A phenylalanine lying next to a proline in a surface loop was the most distinctive residue of the site chosen on the YolD-like protein from Thermoactinomycetaceae. Nearby were strands rich in lysine and arginine and a short acidic stretch. The binder was an antibody Fv.

Target sequence: MNIHKVSDPVQRTFQNHHTSSMFSLEHTIELIDRIQKAYENNSPILLVYRTPFGHRQFCGFVDRIEPDDRTIHLFNGSIKRKIDLTSMVTLELV

Starting design: VH: EVQLQQSGAELVKAGASVKLSCPASGLYIELDKVHWVKQRPEQGLEWIGRILPLWGTAKFDPKFQGKATITADTSSNTAYLQLSSLTSEDTAVYYCAREVDVDLVYWGQGTTLTVSS VL: DIQMTQSSSSFSVSLGDRVTITCKATEDIDDSIAWYQQKPGSAPRLLISGAMPSQTGVPSRFSGSGSGKDYTLSITSLQTEDVATYYCQQLDSSRFTFGGGTKLEIK

Backbone model:
């Protein structure tokens, strides 16, 4: 699975927009990289992300990454969640 | 404020093509997912497809493969739906919608397309 | 592709009723569901994301529930403004599909 398909367009947008969104885009690229490492290492994560109804968090594992959709699927036991990569706020390794 | 202001009503002859526009304000669409949804008179919602503008990639419901083309122009901050070989079955309201996370949160007002014989 | 079926196309309802709208998927969608409300002449409006009991900014009388292939939207004290058509939508794949809709009508 090639997560760089997701990050390359984000990096180009970052370079085209030199202003107030730079830190959030750079942060998103860093989080994408850390997601890939957590997936490869089967490491649990604590993810905070935005939804239309406020921020949420999920503690669990990366089930799959869908670069062509810009999403990840997380799980913790039988609980599963699909999250847009650009909605991520913070990520911690547990 | 985010707004999706769709183009006005269209009356088009069967067999022709049409290109509907969804200019956005209050955002840069290159990082969005923009969806198109069809609703025939007195009928339900049908998902047509979506585009990730920076990736330039679109994905479609199989029943719209070959019928619909979705594009985006990041310089004009506008998404487009092109429909080809129009028939009476294409007479509908067409909505554009923008995701927040994975949900369709911002919706345009819809464009009414009428296909005449 | 995942198909979504809303078995009832319409309900006759009275104000104050408890209403339950069901949606069935052809495959397990892992709670990746959304519910939309649409009033005549307007675009749809997102009500519920996931199979959640309630959502911030949405009246508490609306709640979602379910798992696997079977999901419900519940309204626990129907108000006049709740008369609308309700659609489920699966979000599990990169392709979205809507249910056929369930219209609420005042008797």
């Amino acid at each position: 699975m090639n997560i760089h398909k997701v990050s390359d367009p984000v990096q180009r947008t970052f370079q085209n927009h030199h202003t107030s969104s730079m830190f959030s885009l750079e942060h998103t690229i860093e989080l994408i990289d850390r997601i890939q490492k957590a997936y490869e290492n089967n490491s649990p994560i604590l993810l905070v992300y935005r939804t239309p109804f406020g921020h949420r968090q999920f503690c669990g594992f990366v089930d799959r990454i869908e670069p062509d959709d810009r999403t990840i699927h997380l799980f913790n036991g039988s609980i599963k969640r699909k999250i847009d990569l650009t909605s991520m706020v913070t990520l911690e390794l547990v | 404020e985010v707004q999706l202001q769709q183009s006005g009503a269209e009356l088009v002859k069967a067999g022709a093509s049409v290109k509907l526009s969804c200019p956005a304000s209050g955002l840069y669409i290159e990082l969005d997912k923009v969806h198109w949804v069809k609703q025939r008179p007195e009928q339900g919602l049908e998902w047509i497809g979506r585009i990730l503008p920076l990736w330039g990639t679109a994905k479609f419901d199989p029943k719209f493969q070959g019928k619909a083309t979705i594009t985006a122009d990041t310089s004009s901050n506008t998404a487009y739906l092109q429909l080809s070989s129009l028939t009476s079955e294409d007479t509908a309201v067409y909505y554009c919608a923008r995701e927040v996370d994975v949900d369709l949160v911002y919706w345009g007002q819809g464009t009414t397309l009428t296909v005449s014989s | 592709d995942i198909q979504m079926t809303q078995s009832s196309s319409s309900f006759s309802v009275s104000l104050g009723d408890r209403v339950t709208i069901t949606c069935k998927a052809t495959e397990d969608i892992d709670d990746s569901i959304a519910w939309y409300q649409q009033k005549p002449g307007s675009a749809p409006r997102l009500l519920i994301s996931g199979a959640m009991p309630s959502q911030t900014g949405v009246p508490s009388r609306f709640s979602g529930s379910g798992s696997g292939k079977d999901y419900t939207l519940s309204i626990t004290s129907l108000q006049t403004e709740d008369v609308a058509t309700y659609y489920c939508q699966q979000l599990d794949s990169s392709r979205f599909t809507f249910g056929g809709g369930t219209k609420l009508e005042i008797k």

All structures and binding effects here were model predictions, and experiments might show otherwise. Numbering is sequential along each chain. Binder residues carry the prefix VH or VL, and unprefixed residues belong to the target.

In the starting complex, that phenylalanine, F53, rested against VL L46, S49, Q55 and V58, and CDR-H3 covered the adjacent P52. VH K33 and VH R50 formed salt bridges to D69, while the CDR-L3 backbone hydrogen-bonded to K82. Each candidate was built on, and compared with, the best design so far, called the parent sequence.

The first candidate, VH E30Y, was a predicted regression from the parent sequence. The CDR-H1 glutamate had packed against H17 and hydrogen-bonded to it. With tyrosine there, the complex could not be modelled reliably, so the cause remained uncertain.

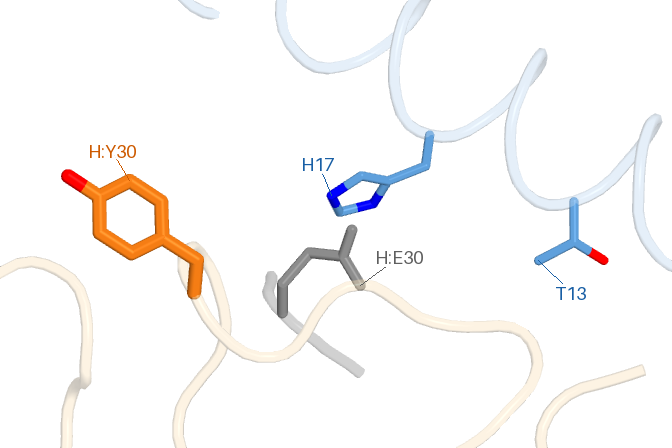
VH E30Y near target T13 and H17, with the old side chain gray, the new one orange and target residues blue, as in all close-ups. These views use one predicted model apiece and draw its polar contacts as dashes; the text follows the consensus of the predictions, so the two can differ.

The predicted effect of VL D92W on binding was an improvement. The CDR-L3 aspartate had only grazed R64, H73 and K82, whereas tryptophan packed against H73, K80 and K82. A broad indole ring can lie along the hydrocarbon stems of lysines, which probably explained the gain. It came despite the loss of some VH contacts, including the bond from VH E30 to H17. This candidate became the parent sequence.

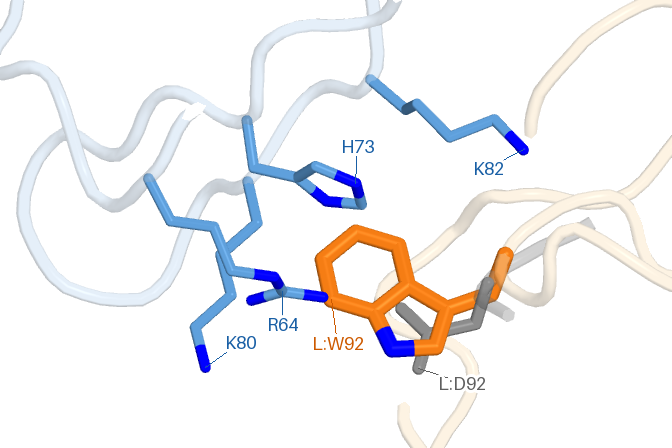
VL D92W with target R64, H73, K80 and K82.

Should VH D32R, VL S49T and VL F96E be made together, recognition of the target was predicted to deteriorate sharply. The original residues had, respectively, brushed R70, packed against F53 and brushed K82. An arginine near R70 might have been repelled, but no dependable pose emerged and no single substitution could be blamed.

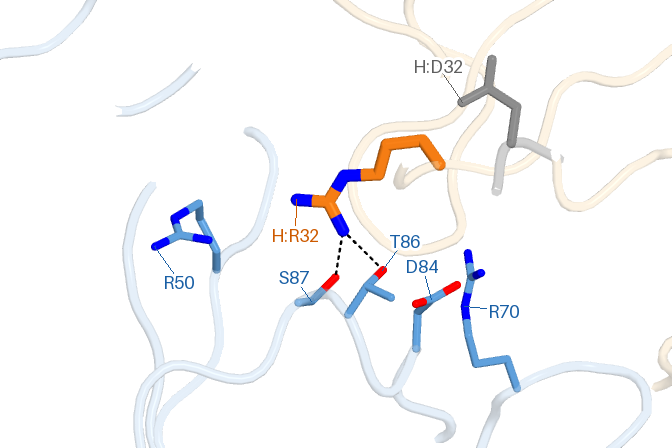
VH D32R with target R50, R70, D84, T86 and S87.

The candidate bearing VH Y28D, VH L31F and VH V102L was a large predicted improvement. The pose shifted. VH F31 packed against S20 instead of L25 and kept the backbone bond to R70, VH L102 covered K82, I83 and D84 as valine had, and VH D28 made little contact. VH D101 lost a bond to the D84 backbone but settled against R50, T51 and P52. The larger hydrophobic side chains may have seated the loops better, although credit could not be divided. All three were carried forward.

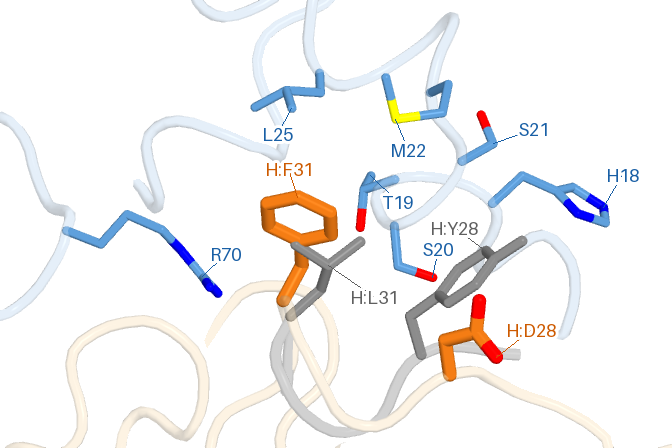
VH L31F and VH Y28D with target H18 through M22, L25 and R70.

The effect of VL L91S on predicted binding was neutral. Both leucine and serine hydrogen-bonded to K82 through their backbone, which suggested that the side chain mattered little. The parent sequence was retained.

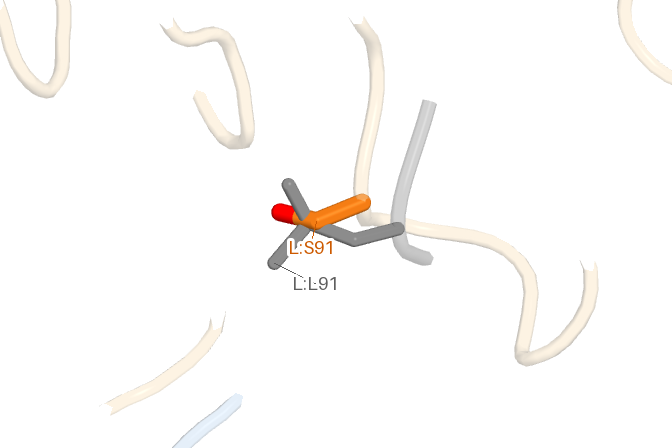
VL L91S, with no target residue close enough to be drawn.

With VH W55V, VL D30H and VL F96Y, recognition was predicted to improve. VL H30 in CDR-L1 preserved the packing against K80 and added a backbone bond to R81. VH V55 gave up the tryptophan's contact with R70, and VL Y96 remained at the margin of K82. The added bond was a plausible contributor, though it was not tested alone. This candidate became the parent sequence.

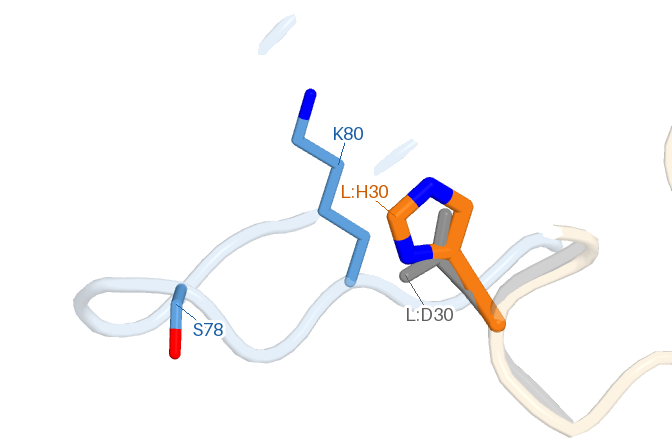
VL D30H with target S78 and K80.

The combination of VH R98T, VH Y106G and VL S49G was a predicted regression. The framework residue VL S49 had packed against F53 and made a backbone bond to R56, but glycine kept only a faint touch on F53. Neither CDR-H3 position had much contact before or after, and VH K33 lost its salt bridge to D84. Weaker support at F53 and D84 may have outweighed new contacts near the target's N-terminus.

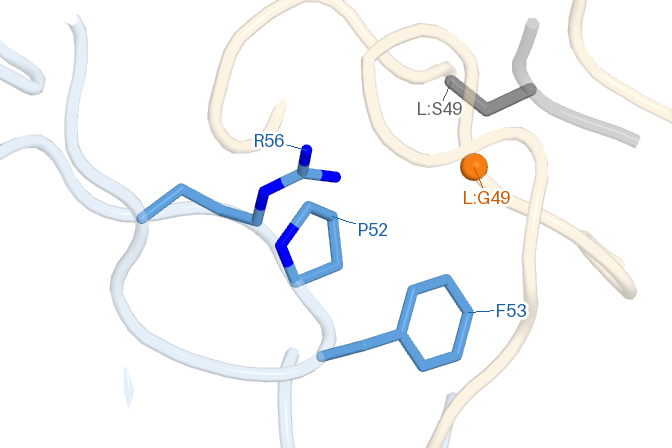
VL S49G with target P52, F53 and R56.

The computed effect of VH L102Y, VH Y106Q and VL M52Q on binding was a large reduction. Tyrosine retained the leucine's packing and added hydrogen bonds to T71 and the backbone of I83 and D84, while neither glutamine engaged the target. However, VH D101 lost its hold on R50, P52 and S87. The bulkier ring may have made its bonds at the expense of this neighbour.

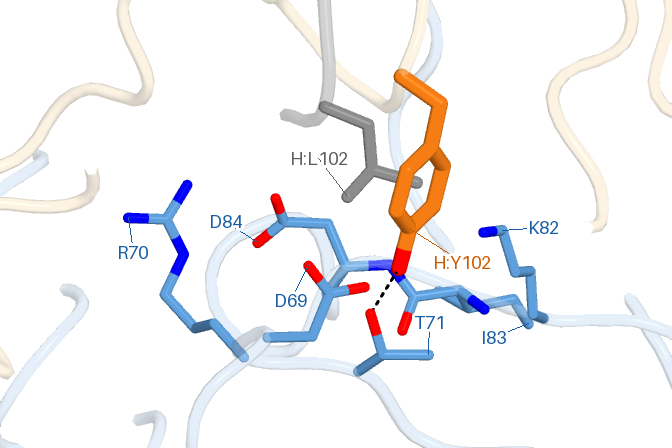
VH L102Y with target D69, R70, T71, K82, I83 and D84.

Should VH D28L, VL S93L and VL Y96R be introduced, recognition was expected to continue essentially unaltered. VH position 28 had no stable contact in either form. VL L93 lost the serine's backbone bond to K82, and VL R96 brought a positive charge near that lysine. The contacts did not explain why these changes cost so little.

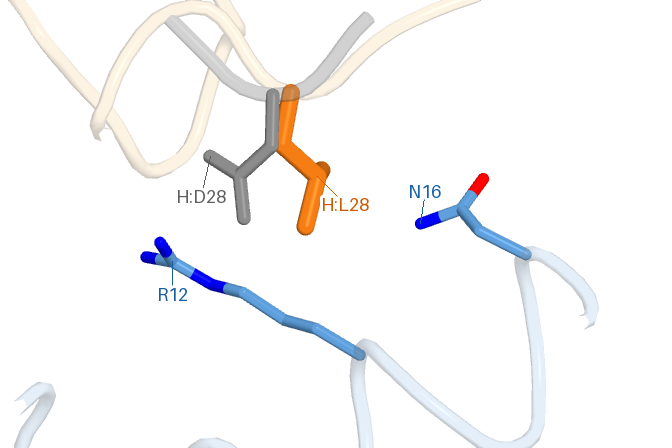
VH D28L near target R12 and N16, with the old binder overlaid on the new pose.

The candidate with VH G26D, VH F31M and VH V100L showed no predicted change from the parent sequence. VH D26 gained a backbone bond to H18, and VH L100 reached F14 and H17. VH M31 kept L25 and the backbone bond to R70 but lost the phenylalanine's contact with M22. These exchanges either balanced or mattered little, and none was kept.

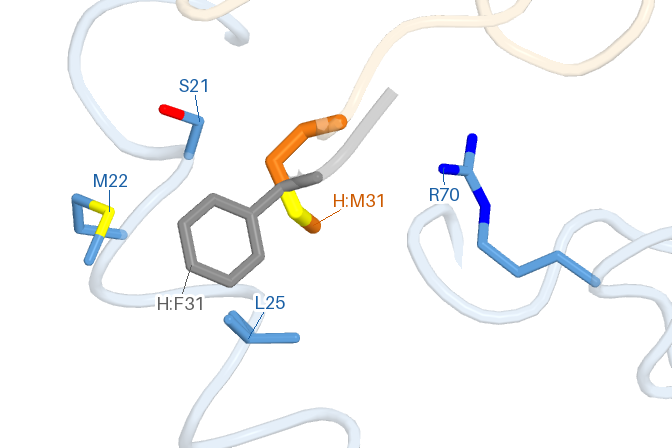
VH F31M with target S21, M22, L25 and R70.

The modelled effect of VL T56K on binding was neutral. Threonine and lysine alike barely reached F53, so this CDR-L2 position apparently lay outside the useful contact area.

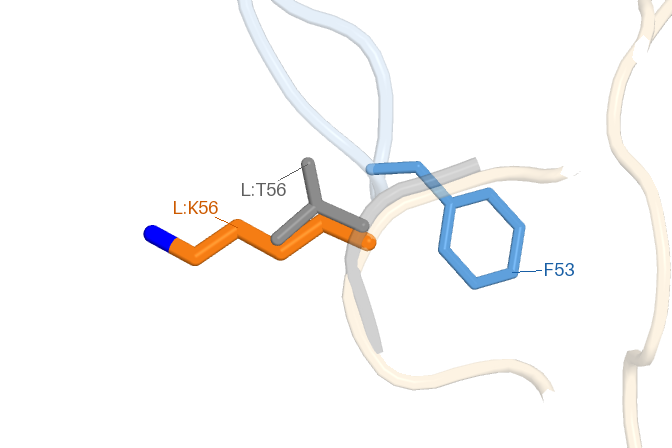
VL T56K near target F53, with the old binder overlaid on the new pose.

With VH R50Y, VH V105I and VL M52E, recognition was predicted to deteriorate. The CDR-H2 arginine had formed a salt bridge to D69 and a hydrogen bond to the D68 backbone, whereas tyrosine offered only a hydrogen bond to D69. VH K33 also lost its bridge to D84. VH I105 still packed against P52, and VL E52 gained a salt bridge to R56, which apparently could not repay the weakened pairing with the aspartates.

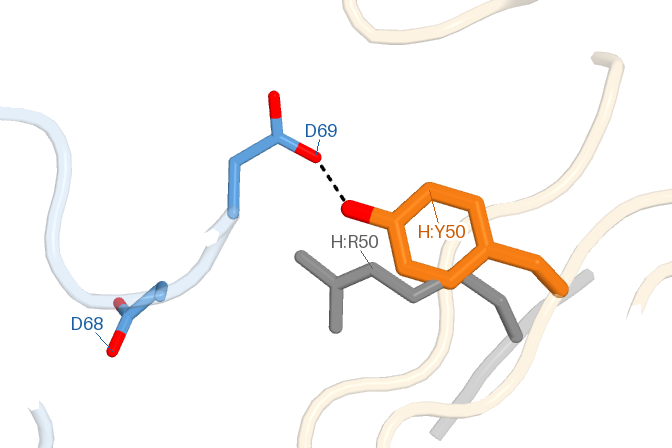
VH R50Y with target D68 and D69.

The set VH V55Y, VH L102R and VL W92L was a large predicted regression. VH R102 abandoned the packing on K82, I83 and D84 and lay near the like-charged R56. VL L92 kept the backbone bond to K82 but lost the tryptophan's spread across H73, K80, R81 and K82. VH position 55 stayed peripheral. Stripping both hydrophobic contacts from around K82 was the likeliest explanation.

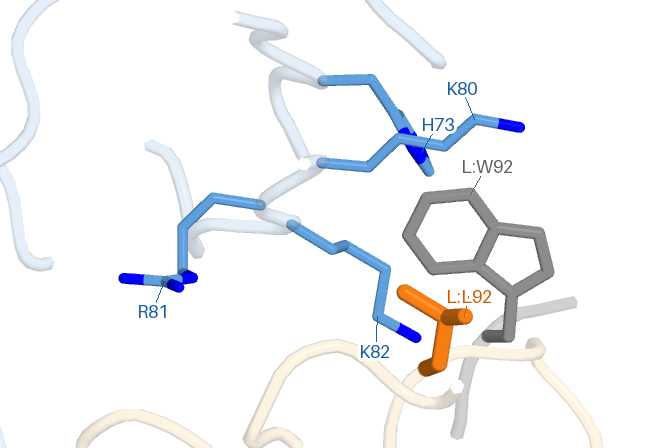
VL W92L with target H73, K80, R81 and K82.

The predicted effect of VH K33L, VH Y106N and VL D31L on binding was a reduction. The CDR-H1 lysine had bridged D69 and D84, bonded to the D69 backbone and packed against R70. Leucine, with no charge or side-chain donor, only skimmed D69 and R70. Because the other two positions scarcely met the target, the lysine was probably the important loss, even though VH K59 picked up a bridge to D69.

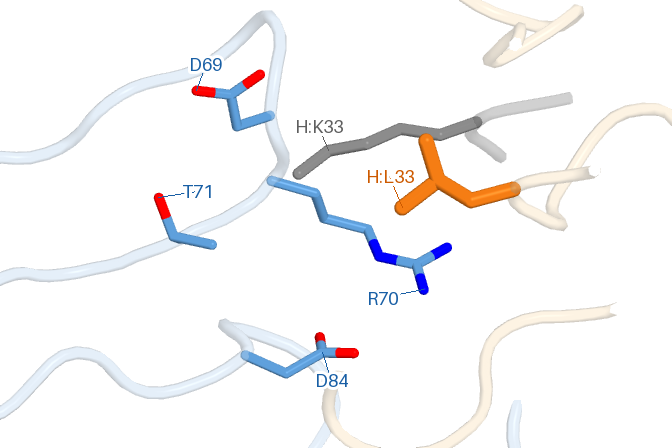
VH K33L with target D69, R70, T71 and D84.

Should VH V100L be made alone, recognition was predicted to remain about the same. Valine had only brushed P52, and leucine again packed against F14 and H17. Extra contact with this part of the target thus seemed to bring little benefit.

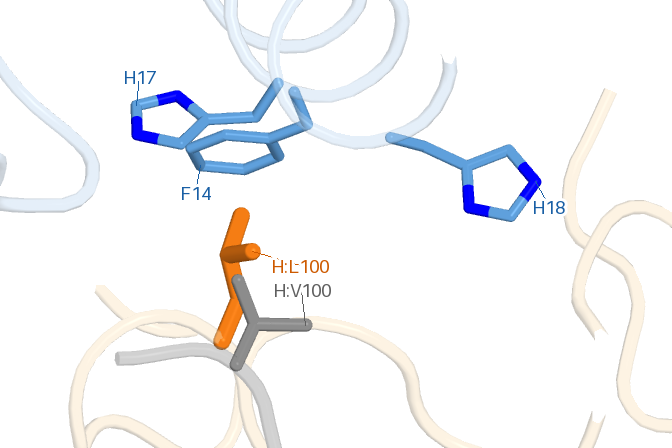
VH V100L with target F14, H17 and H18.

The candidate carrying VH D101K, VL S94D and VL Y96W was a severe predicted regression. VH D101 had nestled against R50, T51 and P52 and hydrogen-bonded to S87, but lysine lost these contacts and faced the positive R50. VL D94 still touched D69 but placed a negative charge near it and E66, and VL W96 made no lasting contact. The pose shifted, and the bridge from VH K33 to D84 broke. Repulsion at both sites was a reasonable inference.

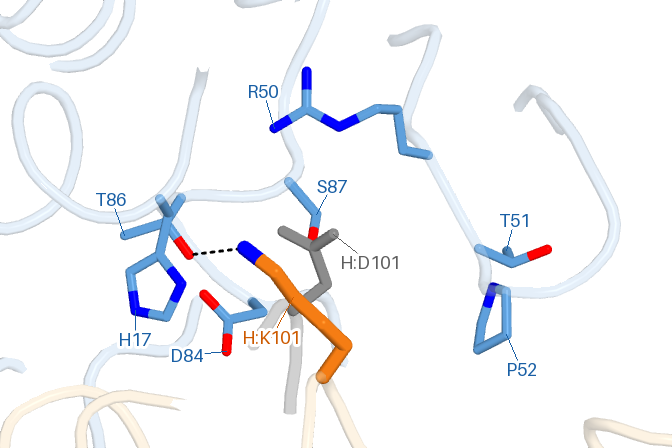
VH D101K with target H17, R50, T51, P52, D84, T86 and S87.

The computed effect of VH V100I, VH Y106H and VL S49T on binding was neutral. Neither VH substitution altered the sparse contacts there. VL T49 lost the backbone bond to R56 but, unlike glycine, still packed against F53. Its tolerance here hinted that VH D32R or VL F96E had caused the earlier setback, although the parent sequence had since changed.

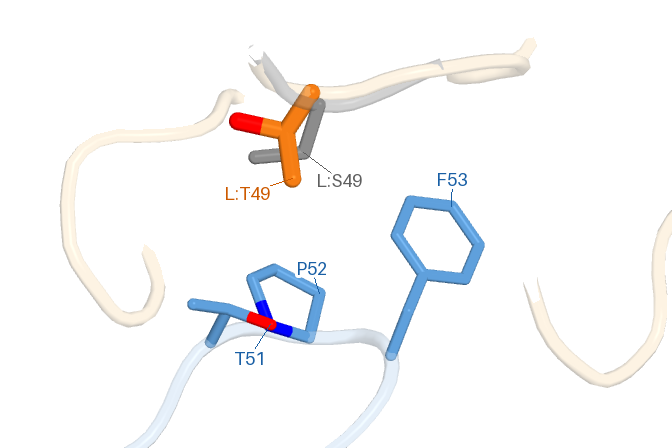
VL S49T near target T51, P52 and F53, with the old binder overlaid on the new pose.

With VH F31V, VH T57S and VH V100K, recognition was expected to continue unaltered. VH V31 exchanged M22 and L25 for T13 while preserving the backbone bond to R70, and VH S57 kept the threonine's bond to the D68 backbone. VH K100 approached R50 without an evident net penalty. The retained hydrogen bonds may have mattered more than the exact side chains.

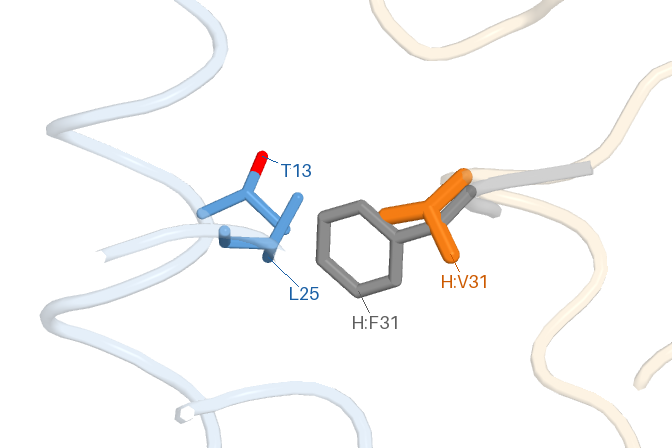
VH F31V near target T13 and L25, with the old binder overlaid on the new pose.

The best design was therefore the sixth candidate, which had accumulated VH Y28D, L31F, W55V and V102L and VL D30H, D92W and F96Y. Its interface was modelled with confidence, and its predicted binding was far better than that of the starting design.

Final design: VH: EVQLQQSGAELVKAGASVKLSCPASGLDIEFDKVHWVKQRPEQGLEWIGRILPLVGTAKFDPKFQGKATITADTSSNTAYLQLSSLTSEDTAVYYCAREVDLDLVYWGQGTTLTVSS VL: DIQMTQSSSSFSVSLGDRVTITCKATEDIHDSIAWYQQKPGSAPRLLISGAMPSQTGVPSRFSGSGSGKDYTLSITSLQTEDVATYYCQQLWSSRYTFGGGTKLEIK

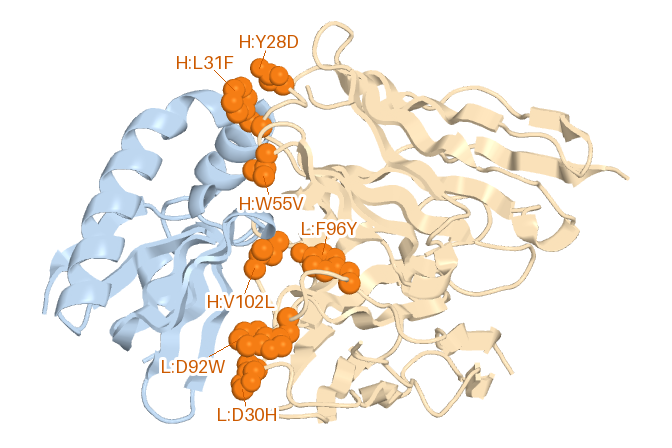
The whole final complex, with the target pale blue, the binder pale orange and side chains that differ from the start as orange spheres.

For this target, the predictions favored broad hydrophobic cover around K82: tryptophan at VL 92, the only improvement traced to a single substitution, and leucine at VH 102, supported by backbone bonds from CDR-L1 and CDR-L3. They favored positive side chains at VH 33 and VH 50 to meet D69 and D84, and aspartate at VH 101 beside R50 and S87. F53 was best served by serine or threonine at VL 49, with the surrounding VL residues intact. VH 31 accepted several hydrophobic residues that kept the backbone bond to R70, while VH 100, VL 56 and VL 91 offered latitude but no gain.

The changes to avoid, mostly inferred from grouped substitutions, were tyrosine at VH 30, tyrosine or arginine at VH 102, a smaller residue at VL 92, glycine at VL 49, loss of charge at VH 33 or VH 50, and like charges facing the target from VH 101 or VL 94. New contacts were no advantage in the predictions when they came at the cost of these anchors.